Researcher: The target is a Cupin_2 domain-containing protein from Hyphomicrobiales: MPQFGRDDPSYDIADLRDYDLPPEAPALAQGLFRFNGINLRHCVIENGATDWLRHVDSDALFQVLDGELLVDLRLPDDAGIRNIVVKAGQVISIHAGVEHRTYSHGRAVLLVMDALAA

The starting nanobody, numbered sequentially, is: QVQLVESGGGLVQPGGSLRLSCAASGSNFSSKIMGWYRQAPGKQRELVAHIFSDGQPIYADSVKGRFTISRDNAKNTVYLQMNSLKPEDTAVYYCNERDPSAYGYGYGGGGGSGSWGQGTQVTVSS

Folding the sequences together gives this model.
Amino acid sequence: MPQFGRDDPSYDIADLRDYDLPPEAPALAQGLFRFNGINLRHCVIENGATDWLRHVDSDALFQVLDGELLVDLRLPDDAGIRNIVVKAGQVISIHAGVEHRTYSHGRAVLLVMDALAA
Amino acid sequence: QVQLVESGGGLVQPGGSLRLSCAASGSNFSSKIMGWYRQAPGKQRELVAHIFSDGQPIYADSVKGRFTISRDNAKNTVYLQMNSLKPEDTAVYYCNERDPSAYGYGYGGGGGSGSWGQGTQVTVSS
């Protein structure tokens, strides 16, 4: 769902600036548009979290625009849980089938991408 | 409809301990992220702790090392053990329940705010 440019079918444009979360919401994701089968979402998180998720048919990509995102991966072959900090200016691609969860201590602004069915 | 009922609040001296409980009904508790938030007078509600479905916790910096969140999926109950209480811990404490949806950041609607209890008062004072 693009937020801008709906009157011109030639392009989609979206604002990736920070925005206020509703009261008591630790995170909000807004769908931007779909690009070559890739969903783009703009997310703001403040002490928010997902729980363990896995996408068998899609990679998941998290670009940190501001703040830090914490990512836990469940590694194959009983290698345990890998704890990763993704800082502003960094991007992480989590490969299809890898179980992961994401969370923050404090505020982070993200662009999130995947190829899940719309 | 989800119902969350907090209990265990009260008046305690600085350095004391309290254990809060939150009983959940009307939801698939074992698959949810559970949390405790608190709201002091004149302030916005703030996170105290979350606990993932597998029991892994996340704490706000201000309570880390002093508070312990835990859950009992068989009883549909989440707990907050509060030790070394300080006057700044005085607040109404609220239980929260959220879906673990993909990317979890409110994707697909109101998942980011979840369901809330009515709150239990904790007062830390001499």

Modeller: Every structure, gain, loss and tie here is computed rather than measured.

Researcher: What is the predicted impact of Y105N, in CDR3, on binding strength?

Modeller: Essentially none, so Tyr105 stays. It lies against the target's Ala27, Cys43, Ile45, Thr50 and Leu110 and hydrogen-bonds to Thr102, whereas asparagine only grazes Leu28. The binder shifts and its Tyr103 takes up the target's Ile45 and Thr50, perhaps compensating.

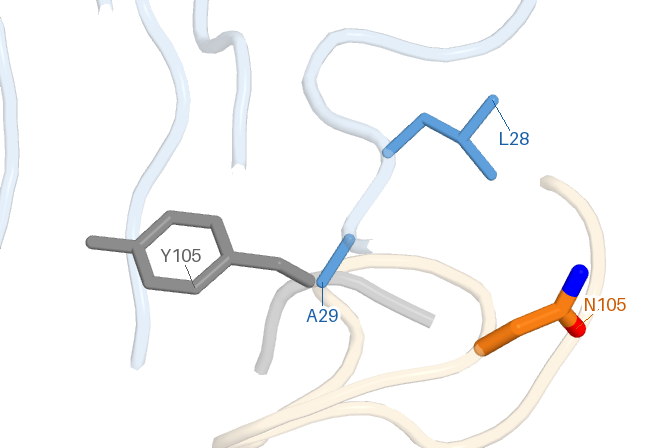
Y105N near target Leu28 and Ala29, with the old side chain gray, the new one orange and target residues blue. In every panel, a dashed line is a polar contact in that particular model; only those that persist from model to model count as bonds in the text.

Researcher: Any predicted binding penalty from P100S with G109M, both in CDR3?

Modeller: None; it's a bonus, and both carry forward. Serine keeps proline's contact with the target's Asp51, and methionine brushes Glu24, where glycine had no steady partner. The binder's Tyr105 loses contacts, so the gain is hard to explain, and neither mutation can be credited alone.

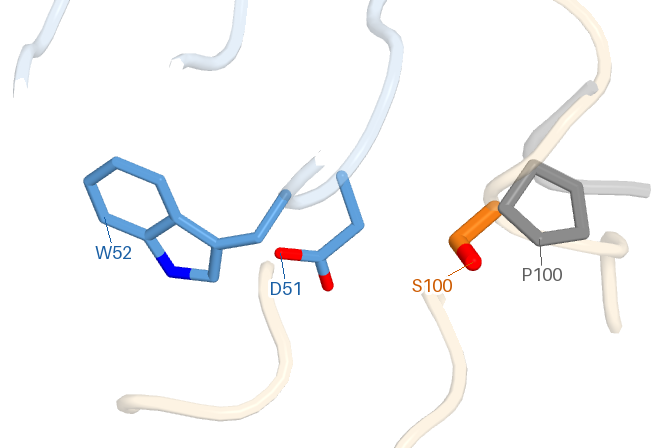
P100S beside target Asp51 and Trp52.

Researcher: Judge Y59M, in CDR2: does modelled binding drop?

Modeller: No, it holds steady, and Tyr59 stays. Either side chain only skims the target's Asn47, suggesting this position contributes little.

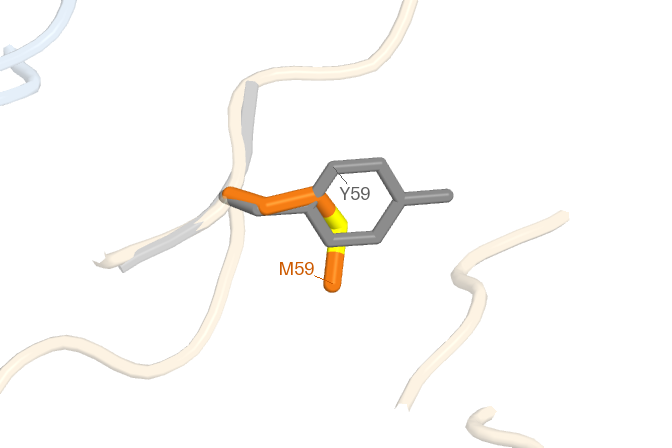
Y59M, with no target residue close enough to draw.

Researcher: Verdict on I58P, next door?

Modeller: Highly detrimental in the prediction, so it is dropped. Ile58 rests against the target's Asn47 and Tyr103, while the variant cannot be placed reliably. Proline probably removes useful packing and may distort the backbone.

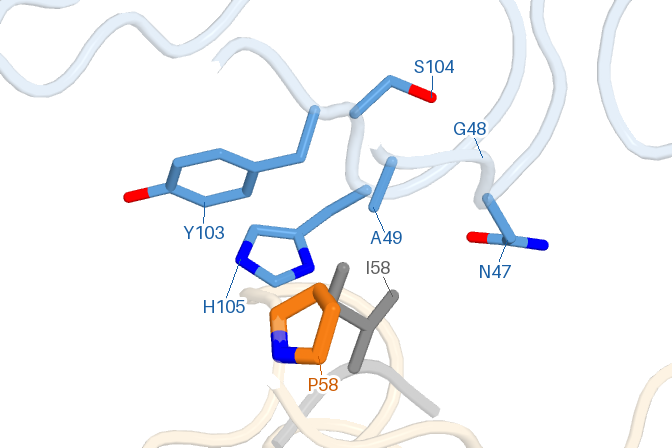
I58P overlaid on the earlier pose, near target Asn47, Tyr103 and His105.

Researcher: Is G108N, in CDR3, predicted to bind worse than the running best?

Modeller: No, better, and it is kept. Neither residue holds a steady target contact. The binder repositions, its Ile33 leaving the target's Ala49 and Thr50 and its Phe52 leaving Asp51. Contacts don't explain the gain; replacing glycine might restrain the loop.

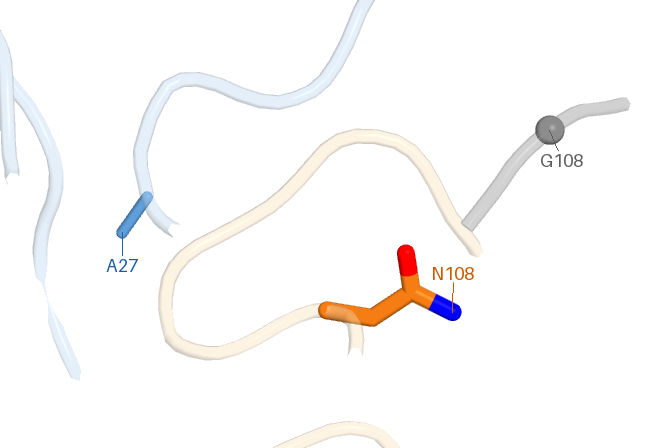
G108N near target Ala27, with the old binder overlaid on the new pose.

Researcher: How does H50Y, in CDR2, affect predicted binding strength?

Modeller: It is about unchanged, so His50 stays. Histidine hydrogen-bonds to the backbone of the target's Asn47; tyrosine instead leans on Ala49. The binder moves, restoring those Ile33 and Phe52 contacts but losing framework contacts with the target's Pro23, Glu24 and Pro26, apparently an even trade.

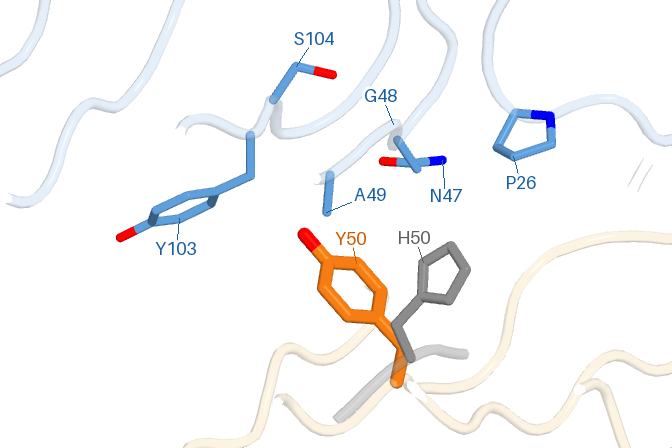
H50Y near target Pro26, Asn47 and Ala49.

Researcher: Any predicted penalty from H50Q?

Modeller: Yes, a large one, and it is rejected. No trustworthy pose emerges to replace the one where His50 bonds to the target's Asn47. Since tyrosine is tolerated without that bond, a ring may matter more here than hydrogen bonding.

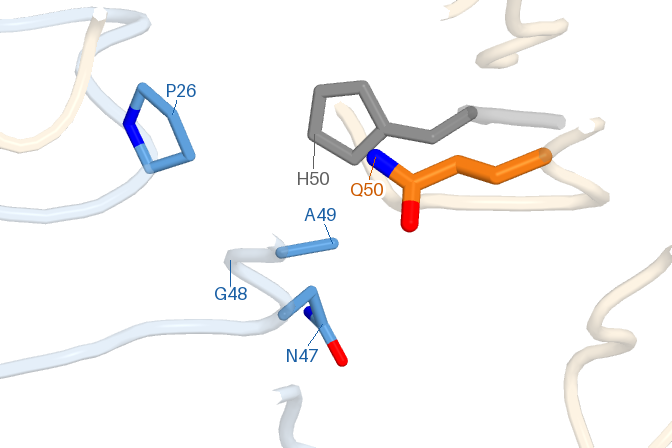
H50Q near target Pro26, Asn47 and Ala49.

Researcher: Judge Q56M in CDR2 with Y103L in CDR3: does modelled binding drop?

Modeller: Yes, it drops, and neither is kept. Gln56 hydrogen-bonds to the target's Arg101 and Tyr103, which methionine can only lie against. The binder's Tyr103 lightly touches the target's His55, while leucine meets Pro26 and Ala49 in an altered pose. The binder's Arg98 also loses its bond to the target's Ala49 backbone. Lost hydrogen bonds may be responsible, but this step cannot separate the mutations.

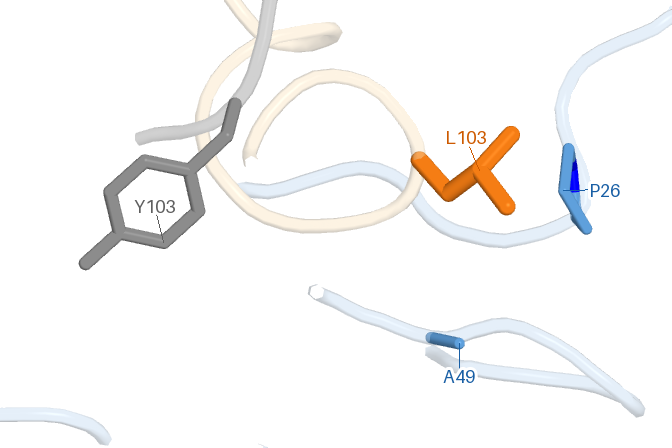
Y103L near target Pro26 and Ala49, with the old binder overlaid on the new pose.

Researcher: Verdict on S31A, in CDR1?

Modeller: Neutral in the prediction, and Ser31 stays. Both residues make only glancing contact with the target's Asp51, so the hydroxyl seems dispensable.

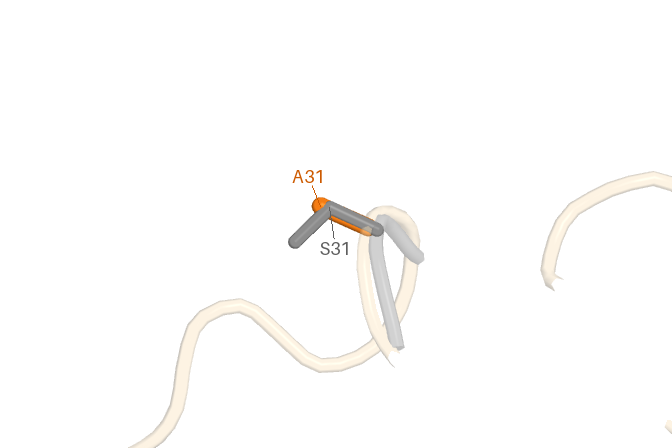
S31A, with no target residue near enough to show.

Researcher: Is F52W, in CDR2, predicted to bind worse than the running best?

Modeller: Yes, far worse, so Phe52 stays. It nestles against the target's Ala49, Arg101 and Tyr103, whereas tryptophan yields no dependable pose. The larger ring may not fit that space.

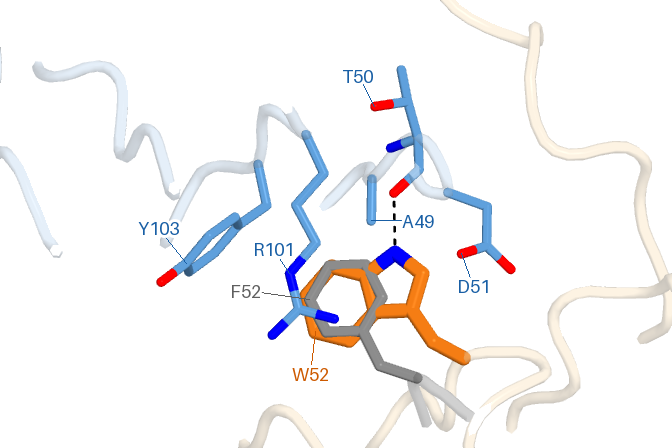
F52W among target Ala49, Asp51, Arg101 and Tyr103.

Researcher: What do A102G, G112P and S113G, all in CDR3, do to predicted binding strength?

Modeller: It increases, and all three carry forward. None of the old residues has a steady target contact. Now Gly102 grazes the target's Leu53 and Pro112 sits against Glu24, while Gly113 remains free. Proline may add packing and stiffen the loop, but its contribution isn't isolated.

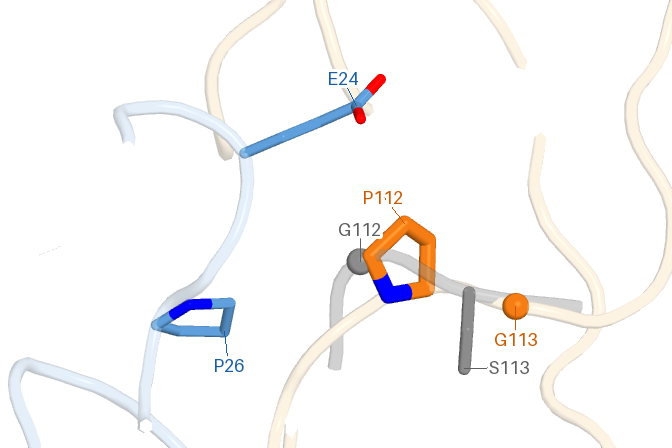
G112P and S113G near target Glu24 and Pro26.

Researcher: Any predicted penalty from Q56M alone?

Modeller: Yes, a large one, so Gln56 stays. Its hydrogen bond to the target's Tyr103 gives way to methionine packing against Arg101 and Tyr103. The binder's Ser53 gains bonds to the target's Asp51, but its framework loses contacts with Pro23 and Glu24. As with the earlier pair, this suggests position 56 needs a polar side chain.

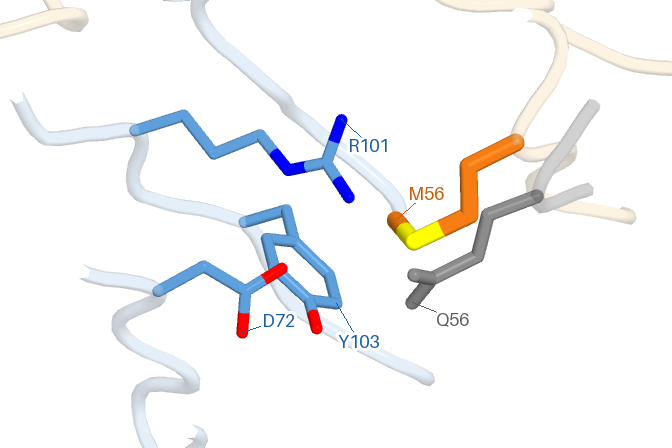
Q56M near target Asp72, Arg101 and Tyr103.

Researcher: Judge F52Y in CDR2 with R98E and G102R in CDR3: does modelled binding drop?

Modeller: Yes, steeply, and all are discarded. In the running best, Phe52 contacts the target's Ala49, Arg101 and Tyr103, Arg98 bonds to the Ala49 backbone, and Gly102 skims Leu53. The variant has no credible pose. An added hydroxyl, a reversed charge or a bulky arginine could each be responsible.

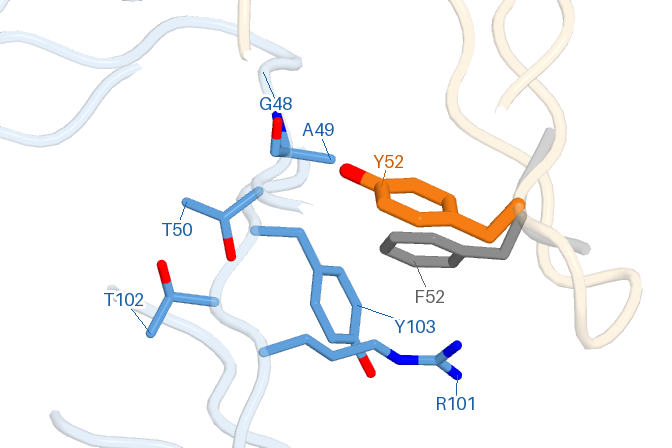
F52Y overlaid on the earlier pose, near target Ala49, Arg101 and Tyr103.

Researcher: Verdict on G102P with N108M, in CDR3?

Modeller: Predicted neutral, so neither is adopted. Asn108 just reaches the target's Leu28; methionine settles against Ala29 and Cys43, with a backbone hydrogen bond to Ala29. However, proline loses glycine's light contact with the target's Leu53, and the binder's Pro112 leaves Glu24. These changes may cancel.

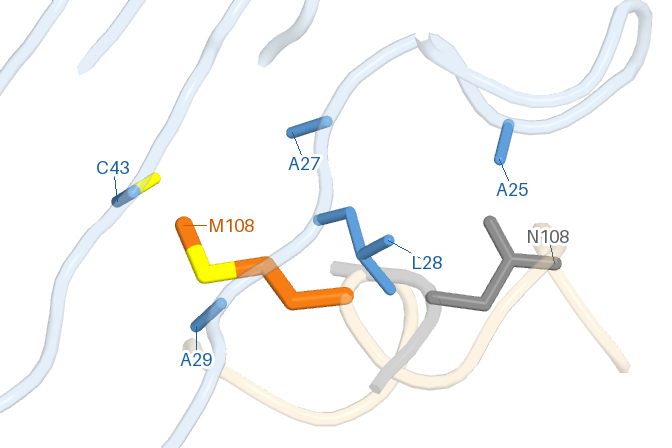
N108M near target Leu28, Ala29 and Cys43.

Researcher: Is H50Y, on the present background, predicted to bind worse than the running best?

Modeller: No, better, and it is kept. Tyrosine exchanges histidine's contacts with the target's Pro26 and Asn47 backbone for packing against Ala49. As the binder shifts, its Ile33 gains the target's Ala49, and its Phe52 and Ser53 gain Asp51, while framework contacts with Pro23 and Glu24 go. This mutation was neutral earlier, so its value apparently depends on the intervening CDR3 changes.

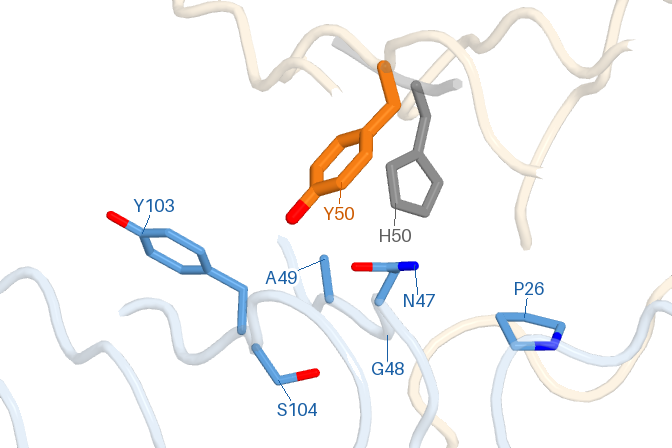
H50Y beside target Pro26, Asn47 and Ala49.

Researcher: Which design is best overall?

Modeller: That one, carrying H50Y, P100S, A102G, G108N, G109M, G112P and S113G. It has a confident modelled interface and is predicted to bind far better than the start: QVQLVESGGGLVQPGGSLRLSCAASGSNFSSKIMGWYRQAPGKQRELVAYIFSDGQPIYADSVKGRFTISRDNAKNTVYLQMNSLKPEDTAVYYCNERDSSGYGYGYNMGGPGGSWGQGTQVTVSS

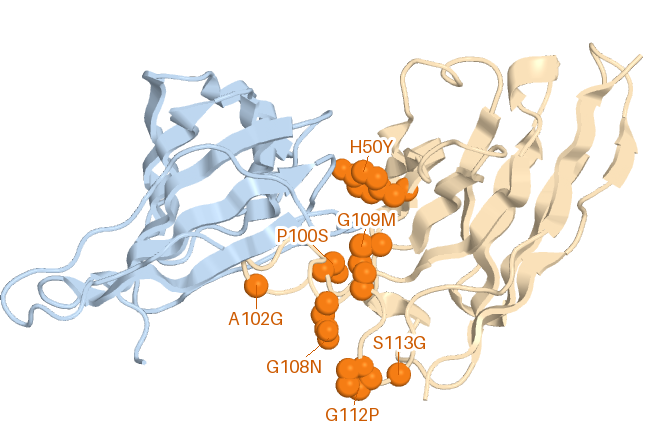
The final complex, with the target pale blue, the binder pale orange and changed side chains as orange spheres.

Researcher: What does this target want from a binder?

Modeller: The predictions favor a CDR2 that grips the target's Asn47–Asp51 loop and the strand bearing Arg101 and Tyr103. That means a ring at binder position 50, preferably tyrosine in the final background, phenylalanine at 52, hydrogen-bonding glutamine at 56 and hydrophobic isoleucine at 58. The binder's Ser53 bonds to the target's Asp51, and its Asp54 forms salt bridges with Arg74 and Arg101, though neither position was varied.

In CDR3, Arg98 and Ser100 bond to the backbone of that target loop. The binder's Tyr103 lies against the target's His55, Phe62 and Val112, and its Tyr105 against Cys43, Ile45 and Leu110, although asparagine at 105 was tolerated early on. Several gains came from altering the glycine-rich stretch that follows, some together with other mutations.

Binder positions 31 and 59 look permissive. The predictions argue against glutamine at 50, tryptophan at 52, methionine at 56 and proline at 58.